Mutating a minibinder against mouse glutathione-specific gamma-glutamylcyclotransferase 1

The target was glutathione-specific gamma-glutamylcyclotransferase 1 from Mus musculus.

Target sequence: MKQESASQSTPPPSLSPAPSSAQPSWGDGDPQALWIFGYGSLVWKPDFAYSDSRVGFVRGYSRRFWQGDTFHRGSDKMPGRVVTLLEDREGCTWGVAYQVRGEQVNEALKYLNVREAVLGGYDTKEVTFYPQDTPDQPLTALAYVATPQNPGYLGPAPEEVIATQILACRGFSGHNLEYLLRLADFMQLCGPQAQDEHLEAIVDAVGTLLPCSYLPEQPLALT

Starting binder: MDEKQIENFFKALRERAKNPTPENKFLVENLARIMKFKGLHKEFTEEERKEQKEILKIFGIPPQ

The predicted pose of the binder on its target:
Amino acid sequence: MKQESASQSTPPPSLSPAPSSAQPSWGDGDPQALWIFGYGSLVWKPDFAYSDSRVGFVRGYSRRFWQGDTFHRGSDKMPGRVVTLLEDREGCTWGVAYQVRGEQVNEALKYLNVREAVLGGYDTKEVTFYPQDTPDQPLTALAYVATPQNPGYLGPAPEEVIATQILACRGFSGHNLEYLLRLADFMQLCGPQAQDEHLEAIVDAVGTLLPCSYLPEQPLALT
Amino acid sequence: MDEKQIENFFKALRERAKNPTPENKFLVENLARIMKFKGLHKEFTEEERKEQKEILKIFGIPPQ
């Protein structure tokens, strides 16, 4: 199940040994290490052991609240909105890369693959990650990306519609709004260069809609 | 406009403070988080900062 993490299931890519030439951008030059890129709930709740973490961004992808969640942030009847990545040549997505080593690798992949295998419809992608503090030393990281074939995929919608859905939903992990605002808190930590227009538009819409809500008239979004 | 958003925020706070239910606490708390996210809290007047503090206190919400 999607644990509020940006990553959802596909079988892990083979971590076959790097080609005979060294792969210095892979695992920080350590062939026994793997970097995992989080861009949703993994930025505040990775739920696996790791040996290092780096704040930074990937290029070529945009973050979109186009994935549905029927357990953590919503229900079968009212799926919550969580994030996935869209390939976008001009896109830039801020998040956290987590380094796992040795036994941590299998444990992290098992954790991510179990959740992702249940749902299906995820790709694993190798992404180029640029640490905020050393952007001239990029890393290769693994990202789990929900595709349109995912059973929970909700797809594009205007940010105002997404905001309405977020305000209406709660699940096992709490309100969908909390997911949104935890991600927004992370973006503040990253600074102004990490601005995400899609996320900001959703938060703006929530800010407009929420004062006009006539609680307790909202159907159960706040219970 | 930022001024209109700030005005609407305080209108909502005052309205919800008339009936401090758990539902209104949730709304007020998350509106304050949103204003902080947008940086609009930095544009509050001294009177507005004081008013926000008093309303949050009614709901038992810790000051930011």
């Amino acid at each position: 199940m999607k644990q509020e993490s940006a990553s959802q299931s596909t079988p892990p890519p083979s971590l076959s040994p790097a080609p005979s030439s060294a792969q210095p951008s892979w695992g920080d030059g350590d062939p026994q290490a793997l970097w995992i890129f989080g861009y949703g709930s993994l930025v505040w709740k990775p739920d696996f052991a790791y040996s290092d973490s780096r704040v930074g961004f990937v290029r070529g992808y945009s973050r979109r609240f186009w994935q549905g969640d029927t357990f953590h942030r919503g229900s079968d009847k009212m799926p919550g909105r969580v994030v996935t990545l869209l390939e976008d040549r001009e896109g830039c997505t801020w998040g956290v890369a987590y380094q796992v080593r040795g036994e941590q690798v299998n444990e992290a992949l098992k954790y991510l693959n179990v959740r992702e295998a249940v749902l299906g419809g995820y790709d694993t992608k190798e992404v180029t990650f640029y640490p905020q503090d050393t952007p001239d030393q990029p890393l290769t990281a693994l990202a789990y990306v929900a595709t349109p074939q995912n059973p929970g995929y909700l797809g594009p919608a205007p940010e105002e519609v997404i905001a309405t859905q977020i305000l209406a939903c709660r699940g096992f992990s709490g309100h969908n709004l909390e997911y949104l605002l935890r991600l927004a808190d992370f973006m503040q930590l990253c600074g102004p260069q990490a601005q995400d227009e899609h996320l900001e538009a959703i938060v703006d819409a929530v800010g407009t809609l929420l004062p006009c809500s006539y609680l307790p008239e909202q159907p159960l979004a706040l219970t | 406009m930022d001024e209109k958003q700030i005005e609407n925020f305080f209108k909502a706070l005052r309205e919800r403070a008339k009936n401090p239910t758990p539902e209104n606490k949730f709304l007020v708390e998350n509106l304050a988080r949103i204003m902080k996210f947008k940086g609009l809290h930095k544009e509050f007047t001294e009177e507005e900062r004081k008013e926000q503090k008093e309303i949050l206190k009614i709901f038992g919400i810790p000051p930011q």

Every structure and effect described here came from a computer prediction of the complex, not from measurement.

The first round made the binder mutations R16Y/L31K/K38D. R16 had grazed the target loop around P211, L31 had rested against target L210 and P211, and K38 had formed a salt bridge with target D204. The set was predicted to be very harmful, and the binder could no longer be placed reliably. A charge in a nonpolar contact and an acid facing D204 were both plausible causes.

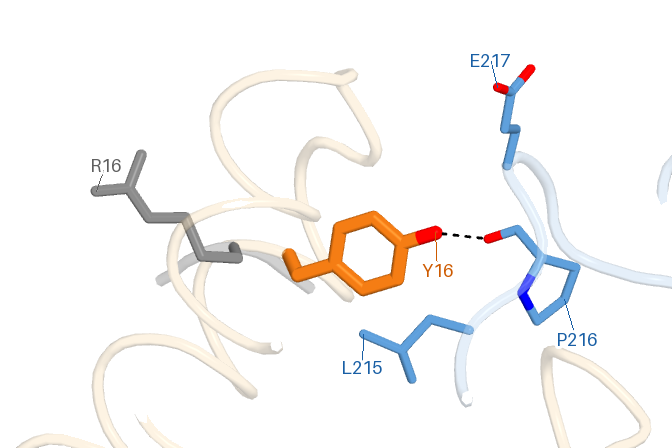
R16Y near target L215, P216 and E217, with the old binder overlaid on the new pose (old side chain gray, new orange, target blue). Each close-up shows one of several predicted models, with close polar atoms joined by dashes; the discussion ignores those that don't recur across predictions.

Round two tried N24V/N30F on the starting design. N24 had no lasting contact, while N30 lay against target L177 and L181. The pair was computed to be unfavorable and left the binding geometry uncertain. The new ring may have been crowded by the binder's own F26, one helical turn away.

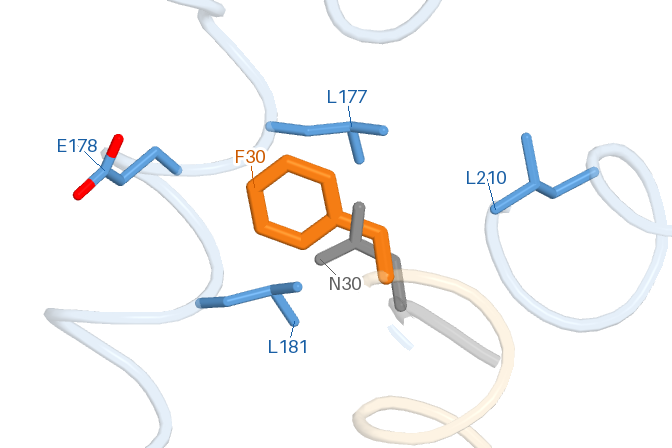
N30F with target L177, E178, L181 and L210.

In round three, I34S/K38A replaced the isoleucine nestled against target L181, V203 and G207 and the lysine paired with target D204. This was predicted to be very harmful. No dependable arrangement emerged, probably because the two short side chains gave up a hydrophobic anchor and a charge pair together.

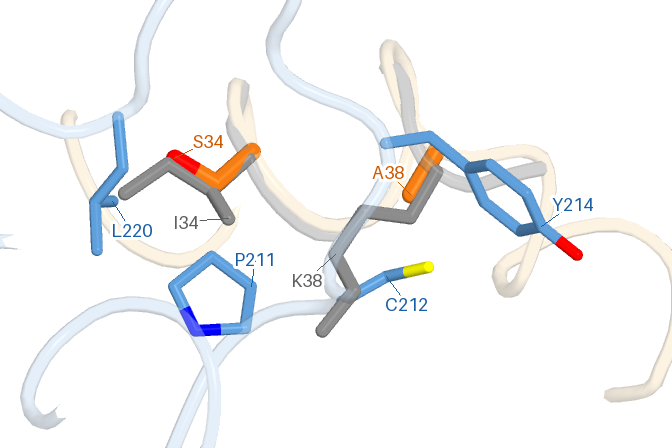
I34S/K38A with target P211, C212, Y214 and L220, the old binder overlaid on the new pose.

Round four introduced E23I/F37T/K38H. E23 had only brushed target L222, and K38 held the bridge to D204. F37 had covered target A184, Q188, E200 and V203, with a backbone hydrogen bond to Q188. The result was computed to be strongly unfavorable, with no well-defined complex. Threonine presumably could not cover the same surface, and histidine, short and mostly neutral, was an unlikely substitute for lysine.

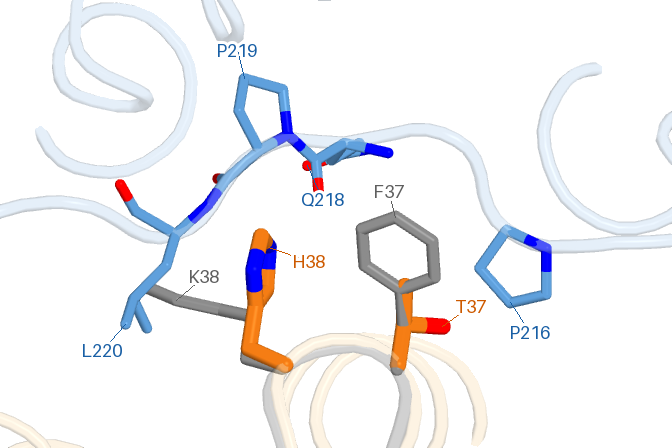
F37T/K38H with target P216, Q218, P219 and L220, the old binder overlaid on the new pose.

Q5D/L31S/R33Q followed in round five. Q5 had skimmed target D204, L31 had met L210 and P211, and R33 had lain across target L181 while forming salt bridges with E178 and D185. These mutations were predicted to be very harmful, and the binder's position became uncertain. Removing a positive charge and adding a negative one probably suited this acidic surface poorly, though the small serine may also have contributed.

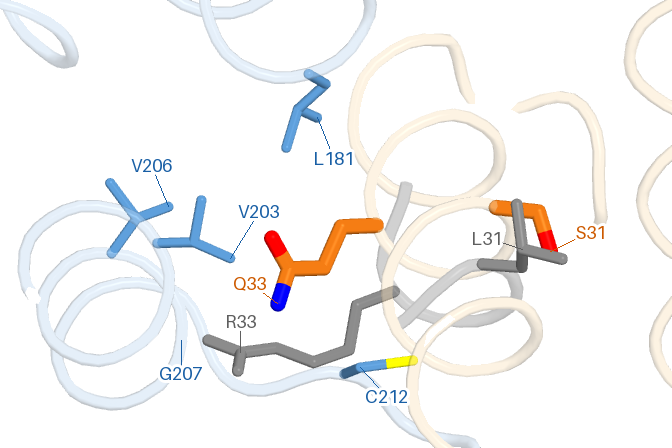
L31S/R33Q with target L181, V203, V206, G207 and C212, the old binder overlaid on the new pose.

Round six made Q5M/F9H/L31Q, again on the starting design. Q5 sat at the fringe of target D204, F9 had no regular partner, and L31 adjoined target L210 and P211. The combination was computed to be strongly favorable and became the working design. M5 settled against target G207, H9 grazed P211, and Q31 kept the L210 contact. Binder R16 now leaned on P211 and hydrogen-bonded to the L210 backbone. The binder's first helix seemed better seated, although no single mutation could be credited.

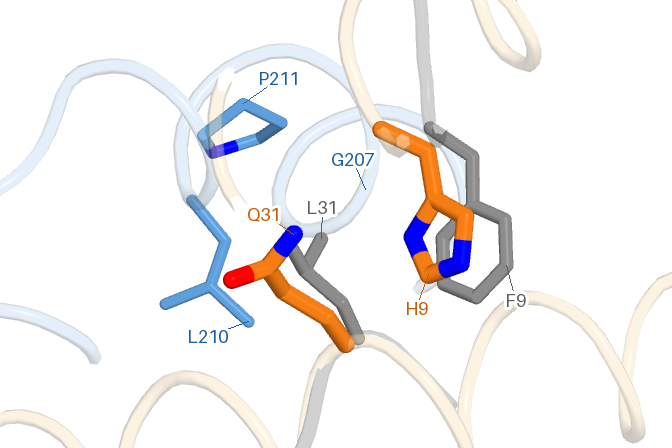
F9H/L31Q with target G207, L210 and P211.

Round seven tested R16L/Q31L/E54K. R16 had hydrogen-bonded to the target backbone at L210, P211 and S213, Q31 had touched L210, and E54 had no stable contact. The set was predicted to be harmless but brought no gain, so it was not kept. L16 lost hold of the target, while L31 regained P211 and binder M5 added contacts with target D204 and T208. Gains and losses may have cancelled. Leucine at binder position 31 was evidently still acceptable.

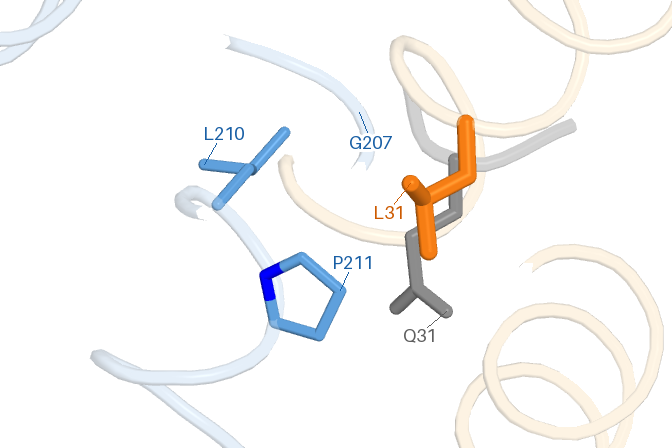
Q31L with target G207, L210 and P211.

In round eight, the mutations were E15G/R16L/F26W/R33M. E15 had no steady partner, R16 held the target loop's backbone, F26 touched target H175, L177 and L215, and R33 bridged to E178 and D185. Together they were computed to be unfavorable. The binder shifted, and although W26 reached target L220 and A221, M33 kept only the L181 contact and L16 made none. The lost salt bridges were a likely cost, and glycine may have loosened the binder's first helix.

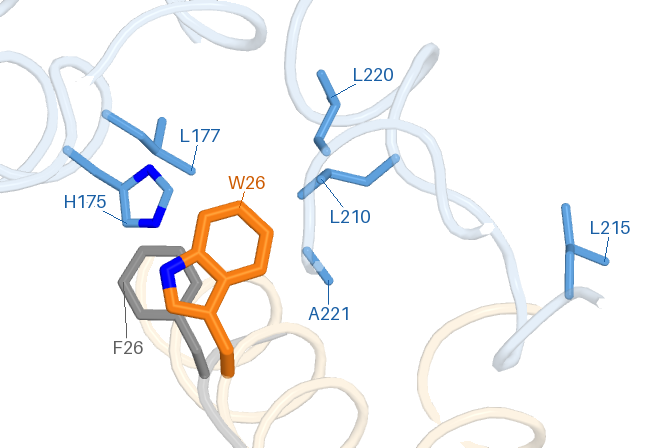
F26W with target H175, L177, L210, L215, L220 and A221.

Round nine brought M1Q/N30S/H41D/E46K. Of the old residues, only N30 had consistently met the target, at L177 and L181. Predicted to be helpful, all four mutations entered the working design. S30 made only glancing contact with target L177, L181 and L210, the other three remained unengaged, and binder F37 lost its hydrogen bond to Q188. The contacts did not explain the gain.

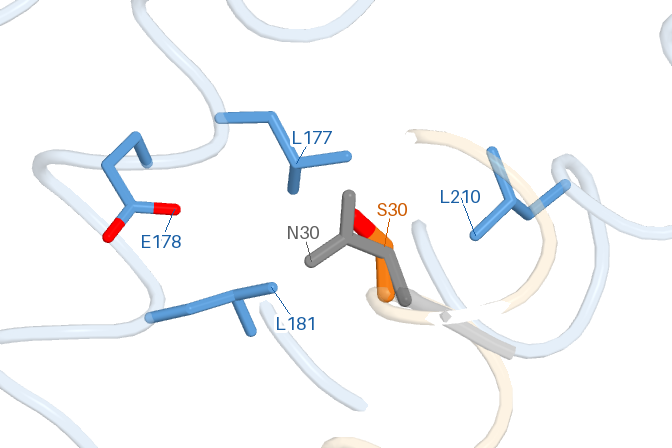
N30S with target L177, E178, L181 and L210.

Round ten applied R16L/S30P, replacing the arginine bonded to the target backbone at L210 and S213 and the serine that skirted the target's leucines. This was predicted to be harmful. P30 did rest against target L177 and L181, but the binder moved and its F26 left target H175 and L177. Because R16L had been tolerated in round seven, distortion of the second helix by proline was the likelier cause.

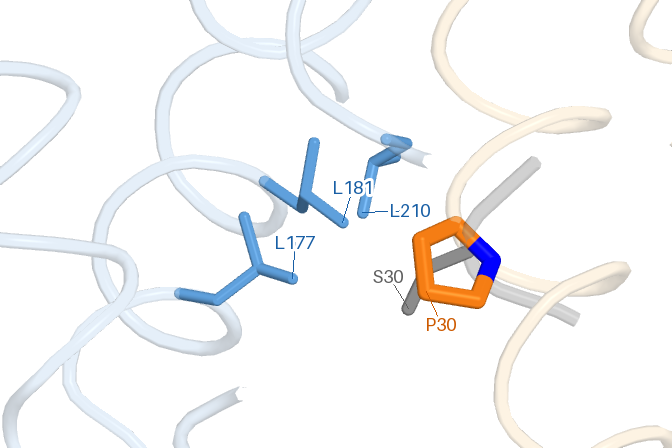
S30P with target L177, L181 and L210.

In round eleven, S30Y/I34M altered the same lightly engaged serine and the isoleucine seated among target L181, V203, V206 and G207. The pair was computed to be strongly unfavorable and yielded no trustworthy placement. Tyrosine may have competed for room with binder F26, and flexible methionine may have fitted less well than compact, branched isoleucine.

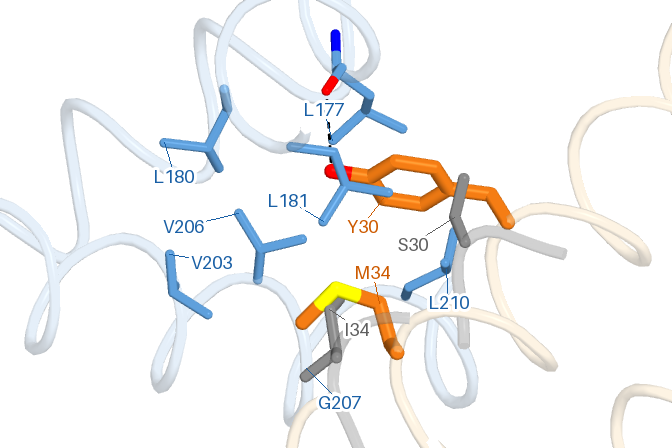
S30Y/I34M with target L177, L180, L181, V203, V206, G207 and L210.

Round twelve combined F26T/S30W. F26 had lain against target H175, L177 and E178, while S30 scarcely reached L177, L181 and L210. The change was predicted to be slightly helpful and was carried forward. W30 spread over target H175, L177, L181, L210 and L215 and hydrogen-bonded to E178, while T26 met L215. Shrinking binder residue 26 plausibly made room that phenylalanine and tyrosine at position 30 had lacked. The gain may have been small because one ring largely took over another's surface.

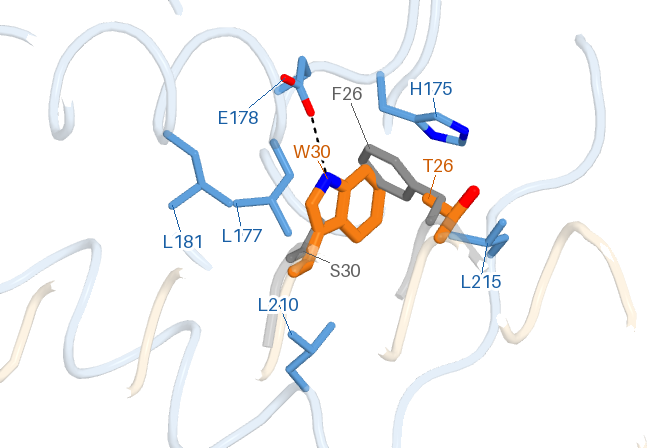
F26T/S30W with target H175, L177, E178, L181, L210 and L215.

Round thirteen made I34Q/F37H. I34 had occupied the patch around target L181 and V203, and F37 the adjoining surface out to A184, Q188 and E200. The outcome was computed to be strongly unfavorable, and the binder found no convincing position. Both replacements were more polar, and probably could not repay the cost of shedding water against this largely nonpolar patch.

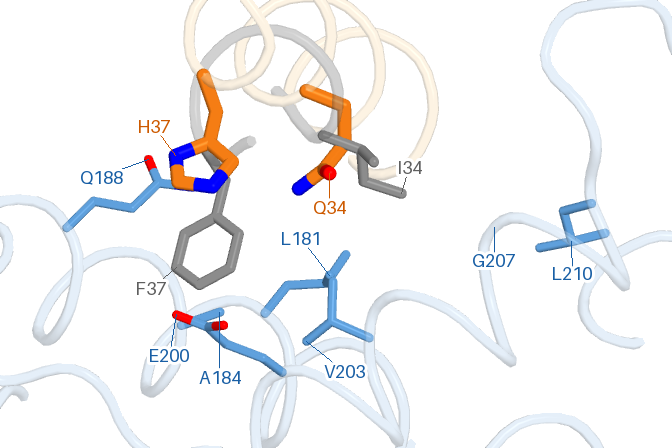
I34Q/F37H with target L181, A184, Q188, E200, V203, G207 and L210.

Round fourteen tested W30P/E43R. W30 had spanned target H175 and the neighboring leucines and bonded to E178, whereas E43 had no persistent contact. The mutations were predicted to be harmful. P30 retained only target L177 and L181, and binder E23 and T26 both parted from target L215. Losing the broad indole ring and putting proline inside a helix probably both mattered.

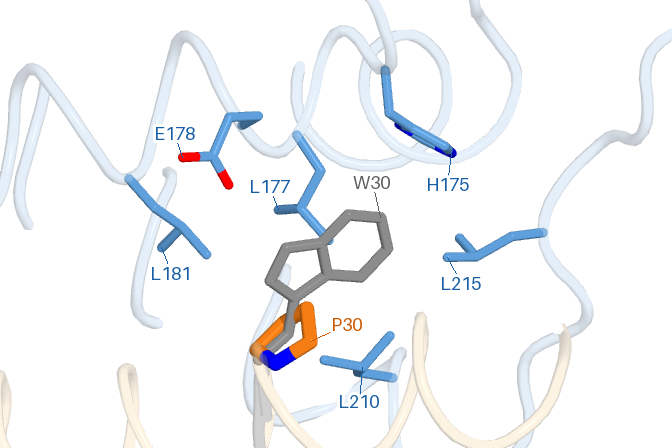
W30P with target H175, L177, E178, L181, L210 and L215.

The best design overall was that of round twelve, carrying M1Q/Q5M/F9H/F26T/N30W/L31Q/H41D/E46K. It was computed to be far more favorable than the start, with a confidently modelled interface.

Final binder: QDEKMIENHFKALRERAKNPTPENKTLVEWQARIMKFKGLDKEFTKEERKEQKEILKIFGIPPQ

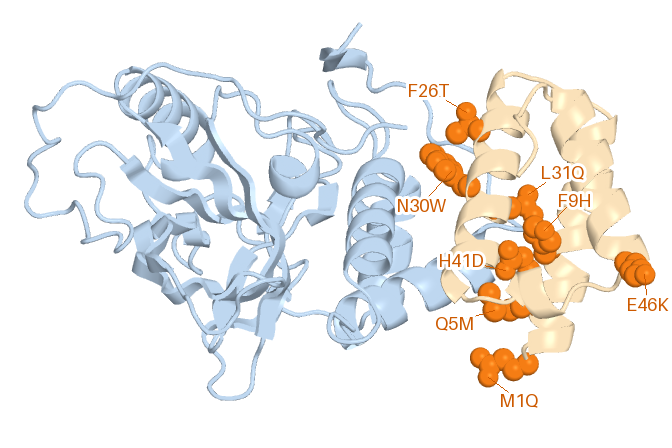
The whole final complex, with the target pale blue, the binder pale orange and side chains that differ from the start as orange spheres.

The predictions favored a binder whose second helix offered a hydrophobic center flanked by positive charges. Binder I34 and F37 covered the target surface around L181, A184 and V203, while R33 paired with target E178 and D185, and K38 with D204. Every set that altered one of these four fared worse, though none was mutated alone. Binder position 30 accepted serine beside F26, or, slightly better, tryptophan beside the smaller T26. Position 31 took glutamine or leucine against target L210. On the binder's first helix, M5 met target G207, N8 and A12 met P211, and R16 supplied hydrogen bonds to the loop backbone that appeared dispensable in one combination.

Within the limits of mutations made in groups, the predictions argued against polar side chains at binder positions 34 and 37, loss of positive charge at 33 or 38, lysine or serine at 31, proline at 30, and aromatic rings at both 26 and 30 at once.